The target is the molecular chaperone Tir from Pseudomonadota.

Target sequence: MKTIKDFQDFLAAVRSETGIDAMTADEDGLMSVRVNDEFNLNLQFIEASGKILCFVETATLPQDAPASVYRELLAAALFGSETAGGYFALESKTGAVVYNYLFDSDRVEADVEQFVETLEKILQLCGMWAMRIEDLLKESEPEHQIEQVTTGRIYP

Starting minibinder sequence: QRPLSALELLRSMNLKAIPPDDPDDLIFLRSYDFVFGGVEYTMYQYLNKKNGRFRMRIKPKDEEEQ

A model of the two together, with the target as the first chain:
């Protein structure tokens, strides 16, 4: 793909085959859909490179999120071991944790089945990390609610 | 015919349309300048304050000189 029009035409073919009308890109080359009332799946076509950037808002961290949350996200990225060929990034003004995956649009056109399979794996990964982040944040909440004067302990 | 596994995967995601962004809800976060294929670009990044969605726009820098 070279242009936003090419990306829109690709999505039109997907809509025709599947009947899923929600898969529509706007004039800026962004397609966004709500998945299982849980995540926004976003596909941005980038004319400059012919890439499709997939991004998923996975979680939002509070300003006082424990260092362990950031440590686990960084550790997951080591050699791509826990990020399925993409990466988690932080939007520092909001604390948003956003998963990113870059597709080659020529390969997407050549193998739509693999593209869709990868999208499903991305959503599963984002679901697992959303739960993991929530659990890590809850581990700090009970200690805060028990009044930190009496314990002050932090699990390793 | 495309494999049924791709069609089944898409249907299993329960995909719903998201309403277009209201321009008044978009908060500018940051921009980045970059070069690709000898052309200068700017990427603009936004947050929709009502629903937490991110949006980007990429424009050639030639539009900024006008």

All structures and binding effects described here are computed, so however plausible, they are predictions rather than measurements.

Q: What does R2W do in the loop at the binder's N-terminus?

A: It is predicted to stabilize the complex. Of the target's residues, arginine rests only against V112, while tryptophan also reaches F10, V14 and E17. Its broad ring probably covers this largely nonpolar patch between helices better than a flexible, charged chain can. Binder L7 loses touch with target T18, and binder N14 loses a backbone hydrogen bond to target N36, but R2W enters the working design.

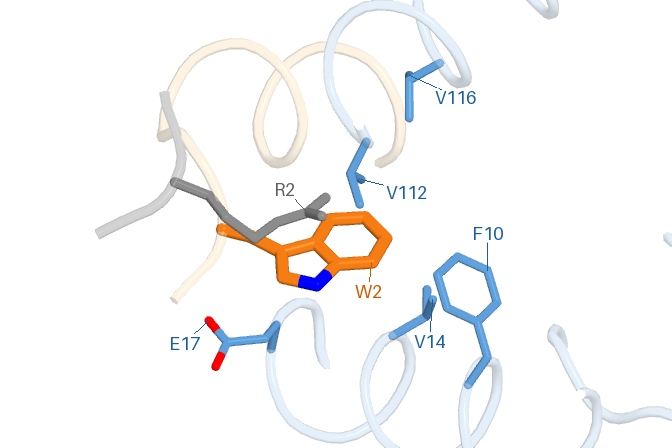
R2W beside target F10, V14, E17, V112 and V116, with the old side chain gray, the new one orange and target residues blue. The close-ups each come from a single predicted structure, whose polar contacts are dashed; the description keeps to bonds found in a majority of the models.

Q: How does F54M fare in the binder's third strand?

A: The design ranks about level with the working design, which keeps F54. Methionine retains the backbone hydrogen bond to target E57 and the contact with E91, but gives up phenylalanine's packing against E57, A96 and V98. Binder R30 gains a hydrogen bond to target S92. The aromatic ring appears dispensable.

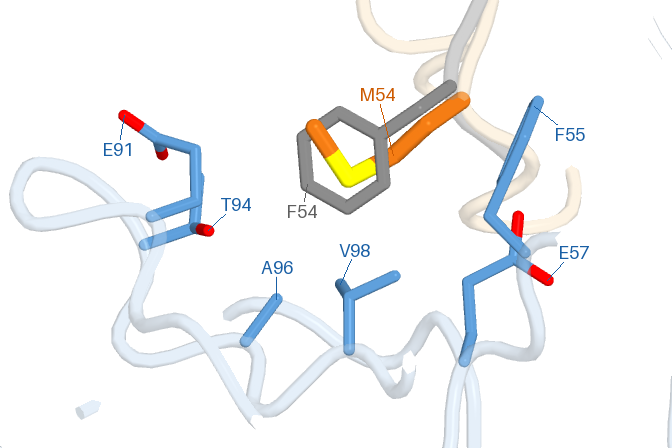
F54M with target F55, E57, E91, T94, A96 and V98.

Q: What happens with R53I, one position earlier in that strand?

A: The modelled interaction gets much weaker, and the edit is dropped. Arginine only grazes target S32, N40 and E57, and isoleucine just skims N40. Contacts shift elsewhere too, with binder K16 losing its salt bridge to target D37. Such light local contacts hardly explain so large a change, though a nonpolar side chain may sit poorly among these polar neighbors.

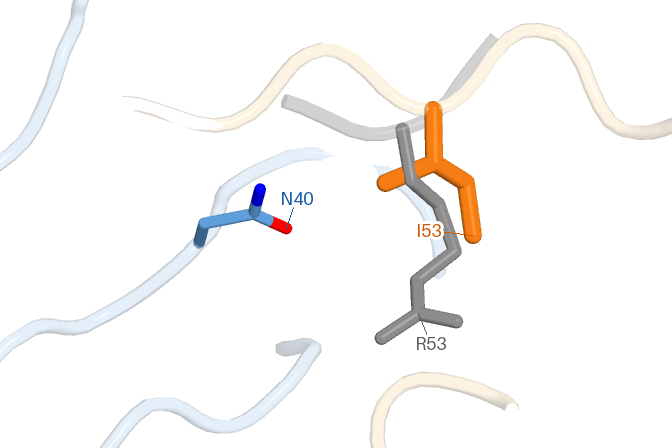
R53I near target N40, with the old binder superimposed on the new pose.

Q: And R53L at the same position?

A: This design ranks worse, though less severely, and R53 stays. Leucine settles against target N40 more closely than arginine does, while binder R55 loses its salt bridges to target D26 and D28. Neither leucine nor isoleucine can hydrogen-bond through its side chain, which may count against both.

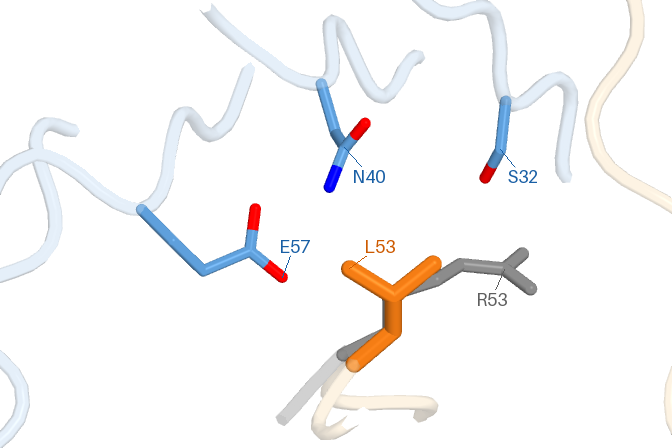
R53L with target S32, N40 and E57.

Q: What comes of F36L in the binder's first strand?

A: Predicted stability is essentially unchanged, so the working design keeps F36. Leucine lies against target A48 and S49 just as phenylalanine does. These small loop residues probably offer too little surface for a ring to have an advantage.

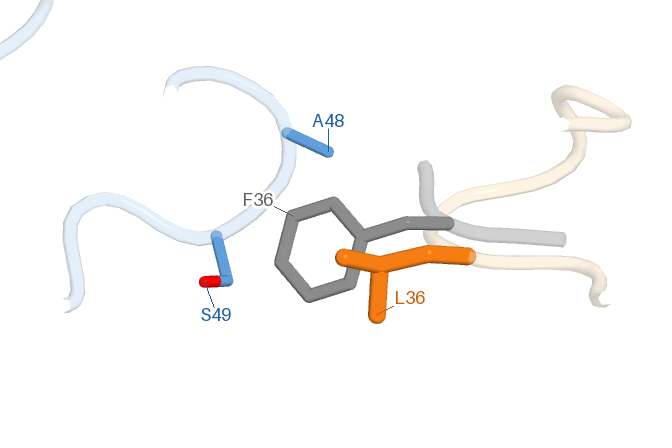
F36L beside target A48 and S49.

Q: How does the complex respond to Y41W in the binder's second strand?

A: The ranking hardly moves, and Y41 remains. Both tyrosine and tryptophan touch only A48 on the target, so the larger ring finds no new partner. Farther away, binder R11 loses a hydrogen bond to the backbone of target T18.

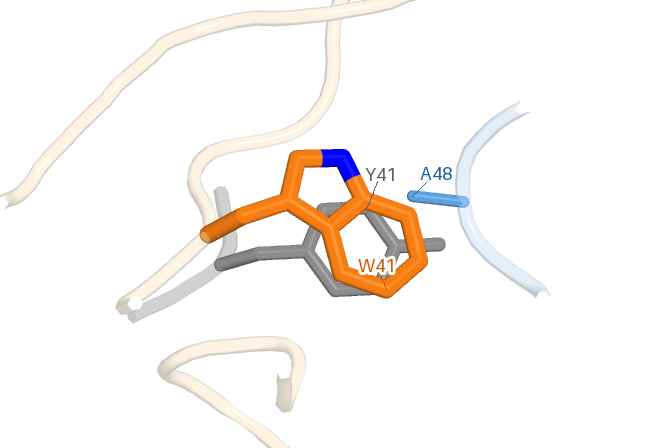
Y41W next to target A48.

Q: What is the effect of L15E, in the loop after the binder's helix?

A: It is predicted to destabilize the complex greatly and is set aside. Leucine nestles among target I20, M23, V33 and V35, all hydrophobic. With glutamate, the binder cannot be placed reliably, so there are no new contacts to interpret. The likely cause is the cost of taking a charge out of water and burying it with no partner.

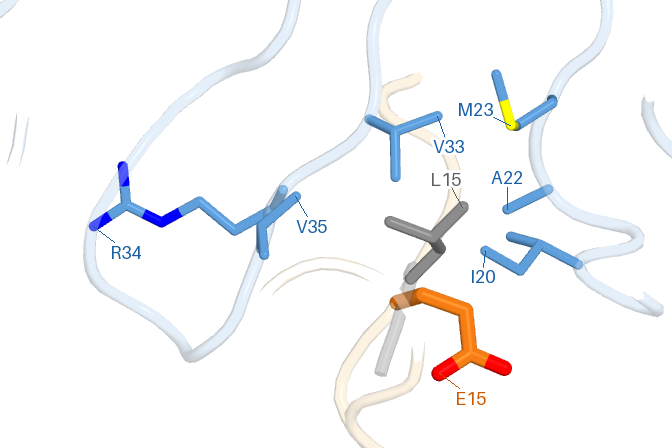
L15E with target I20, A22, M23, V33, R34 and V35.

Q: Back in the first strand, what does F36D do?

A: The modelled interaction is about as strong as before, and the edit is not adopted. Aspartate keeps phenylalanine's contact with target A48 but not the one with S49. Unlike binder position 15, this site tolerates a charge, probably because it stays open to water.

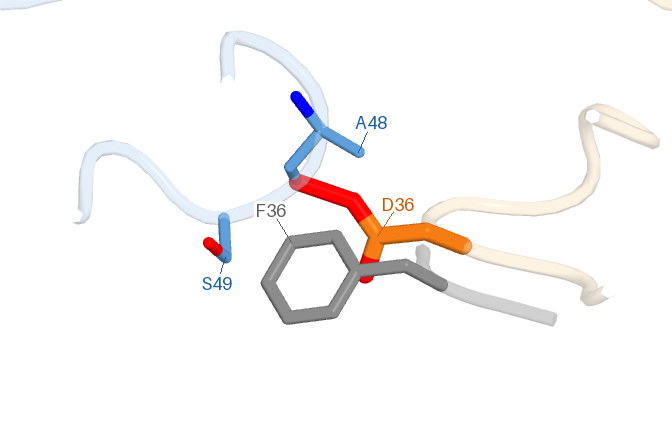
F36D beside target A48 and S49.

Q: How does L29V, also in the binder's first strand, turn out?

A: It ranks far worse, so L29 is retained. Leucine leans on target E91 and makes a backbone hydrogen bond to K93. Valine loses both and merely touches K93. At a distance, binder F36 now meets target L102, and binder Y41 meets target I46. The shorter side chain, branched close to the backbone, may make the binder's sheet settle differently on the target.

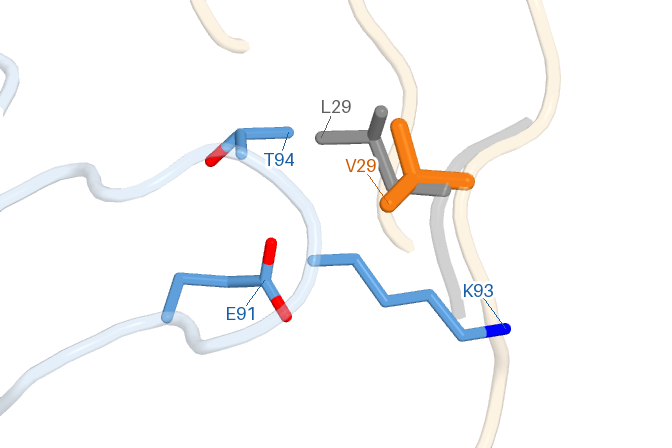
L29V with target E91, K93 and T94, the old binder overlaid on the new pose.

Q: What does F54L bring to the third strand?

A: The modelled interaction gets stronger, and F54L joins R2W in the working design. Leucine keeps the backbone hydrogen bond to target E57 and the contact with E91, while shedding the ring's packing against E57, A96 and V98. Nearby, binder L29, R30 and L47 gain contacts with target K93, S92 and T94, respectively.

Methionine has the same direct contacts and also allows the R30 hydrogen bond, yet brings no predicted gain. Leucine's compact shape may be what lets L29 and L47 draw closer to this target loop.

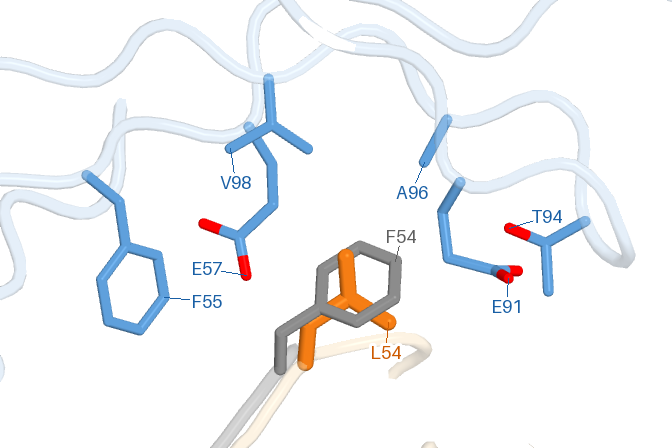
F54L with target F55, E57, E91, T94, A96 and V98.

Q: What follows from L15I in the loop after the helix?

A: It neither stabilizes nor destabilizes the predicted complex appreciably, and L15 stays. Isoleucine keeps leucine's contacts with target I20, M23 and V33. It misses target V35, but binder M13 picks that up. A hydrophobic side chain of the same size seems to serve about equally well.

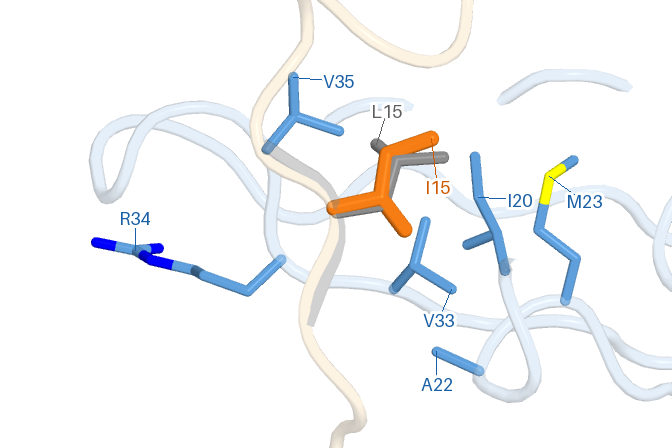
L15I among target I20, A22, M23, V33, R34 and V35.

Q: And if the edit there is L15T?

A: A large destabilization is predicted, and the edit is discarded. Threonine still touches target I20 and V33 but loses M23 and V35. Binder W2 also comes away from target F10, V14 and E17. Since isoleucine branches the same way and is tolerated, threonine's smaller size and polar hydroxyl are the likelier causes.

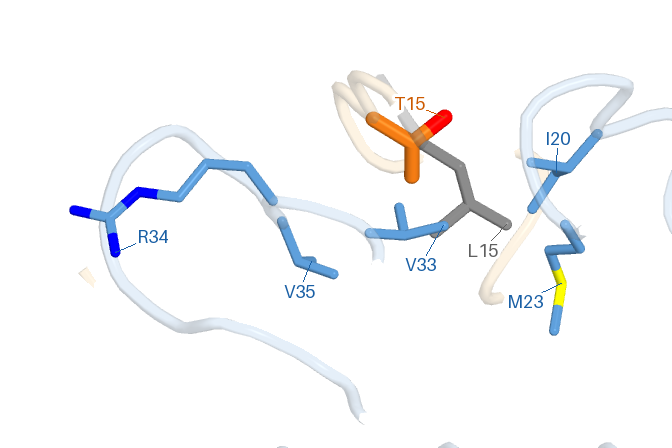
L15T with target I20, M23, V33, R34 and V35.

Q: What does the charge reversal D22K do, farther along that binder loop?

A: The ranking is much the same, and D22 is kept. Neither aspartate nor lysine makes lasting contact with the target, which probably explains the indifference to charge. Binder R11 loses a hydrogen bond to the backbone of target E17 at no evident cost.

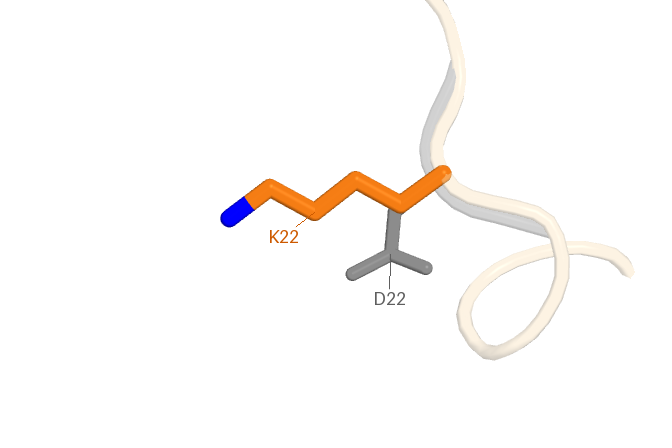
D22K, with no target residue near enough to be drawn.

Q: How does M56W fare in the binder's third strand?

A: The modelled interaction weakens sharply, so M56 remains. Methionine fits against target Q44, L53 and F55. Tryptophan keeps only F55 of these and reaches E91 and V98 instead. Meanwhile, binder L29 loses its packing with target E91 and K93, and binder R30 its hydrogen bond to target S92. The rigid ring probably cannot fit where the flexible chain lies, and displaces its neighbors.

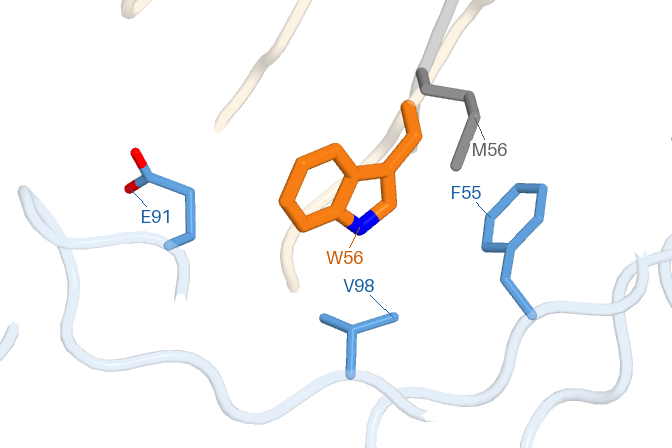
M56W with target F55, E91 and V98, the old binder superimposed on the new pose.

Q: What is the result of A6G in the binder's helix?

A: It is predicted to destabilize the complex and is not carried forward. Alanine's methyl group sits against target E113 and V116. Glycine loses those contacts and makes a backbone hydrogen bond to E117, while binder W2 parts from target F10, V14 and E17. Removing the methyl may let the helix slip, and glycine's flexibility generally disfavors helices as well.

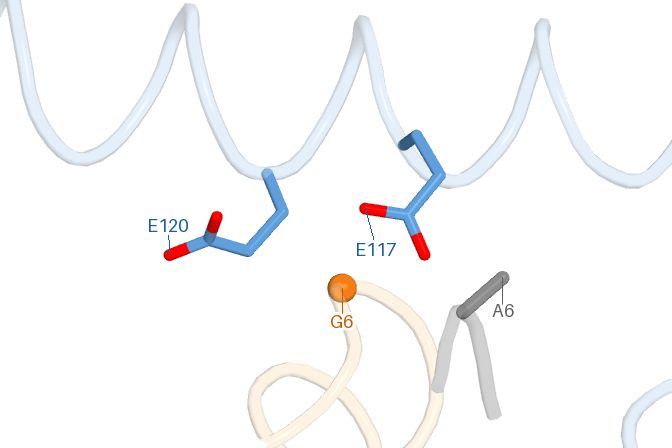
A6G near target E117 and E120, with the old binder overlaid on the new pose.

Q: What happens with R57T in the third strand?

A: The design ranks about evenly with the working design, which keeps R57. Arginine forms a salt bridge with target D28, whereas threonine has no persistent partner on the target. Binder M56 also loses contact with target L53. The bridge seems to add little, as is common for ion pairs that compete with water.

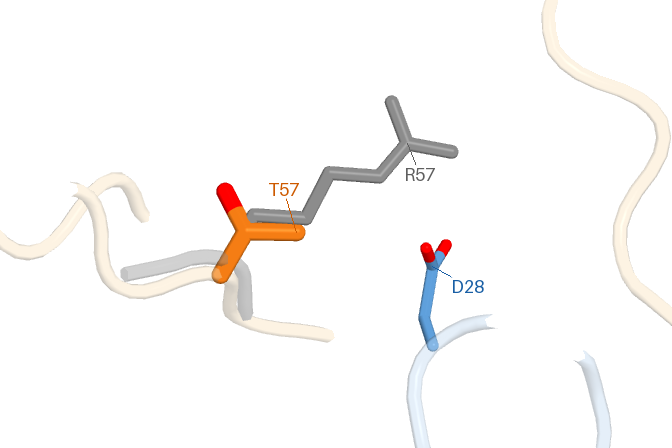
R57T near target D28.

Q: What does F36Q do in the first strand?

A: The modelled interaction holds steady, and F36 stays. Glutamine touches target A48 and S49, as phenylalanine does. With aromatic, aliphatic, acidic and neutral polar side chains all ranking alike, this position appears to have little chemical preference.

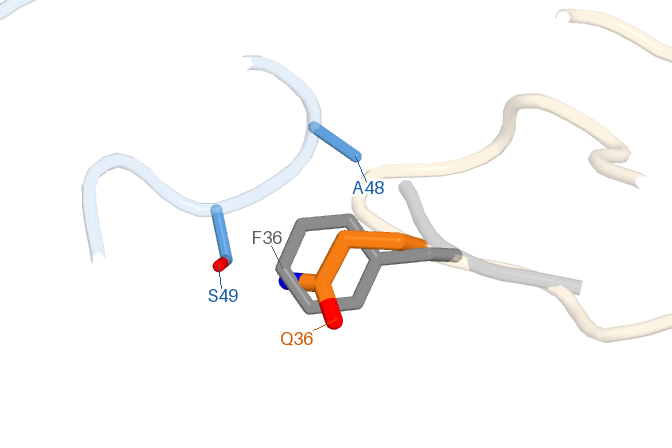
F36Q beside target A48 and S49.

Q: How does R53N turn out in the third strand?

A: Predicted stability barely changes, and the edit is not taken up. In the current working design, arginine hydrogen-bonds to target S32, and asparagine bonds to N40 instead. Binder I18 gains a backbone hydrogen bond with target S32, while binder R55 loses its salt bridges to target D26 and D28.

Those bridges also vanish with R53L, so their loss alone is unlikely to explain leucine's lower ranking. Polarity at position 53 seems to matter more than charge, although the nonpolar edits were tried before F54L was adopted.

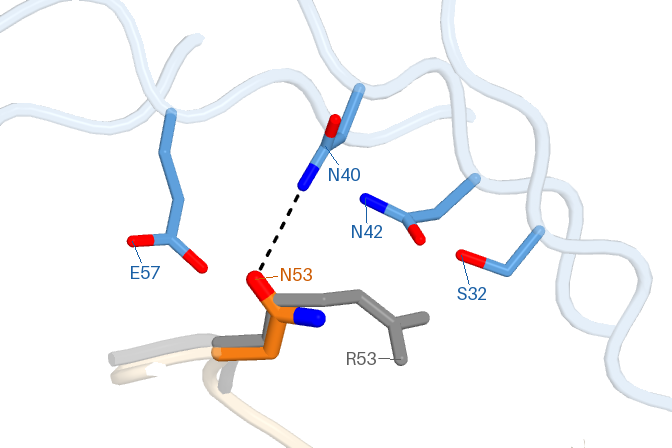
R53N with target S32, N40, N42 and E57.

The best design overall carries R2W and F54L. It ranks far better than the starting design, and its interface is predicted with confidence.

Final sequence: QWPLSALELLRSMNLKAIPPDDPDDLIFLRSYDFVFGGVEYTMYQYLNKKNGRLRMRIKPKDEEEQ

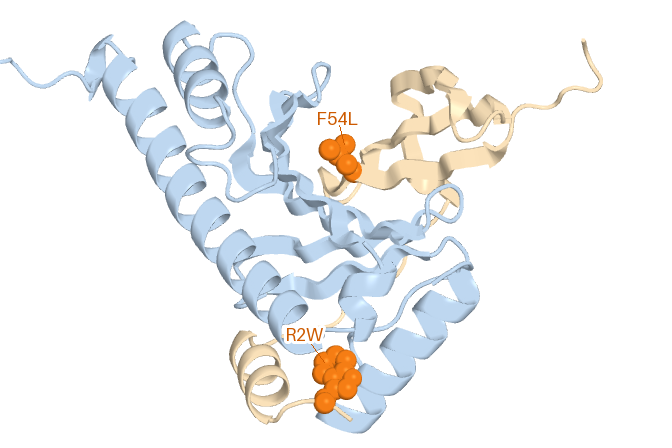
The whole final complex, with the target pale blue, the binder pale orange and the side chains that differ from the start as orange spheres.

Against this target, the predictions favor well-fitted nonpolar side chains at a few binder positions. Position 2 benefits from a broad aromatic ring over target F10, V14 and V112. Position 15 needs a hydrophobic residue of leucine's or isoleucine's size against target I20, M23 and V33. Between them, alanine at 6 is preferred to glycine against target E113 and V116.

In the binder's sheet, the predictions favor leucine at 29 and 54, beside target E91 and the loop that follows it, and flexible methionine at 56 against target Q44, L53 and F55. Position 53 does best with a hydrogen-bonding side chain, such as arginine or asparagine, near target S32 and N40. Binder positions 22, 36, 41 and 57 tolerate the edits tried but gain nothing from them.

The predictions argue against a charged or small polar residue at 15, glycine at 6, valine at 29, isoleucine or leucine at 53, and a bulky ring at 56.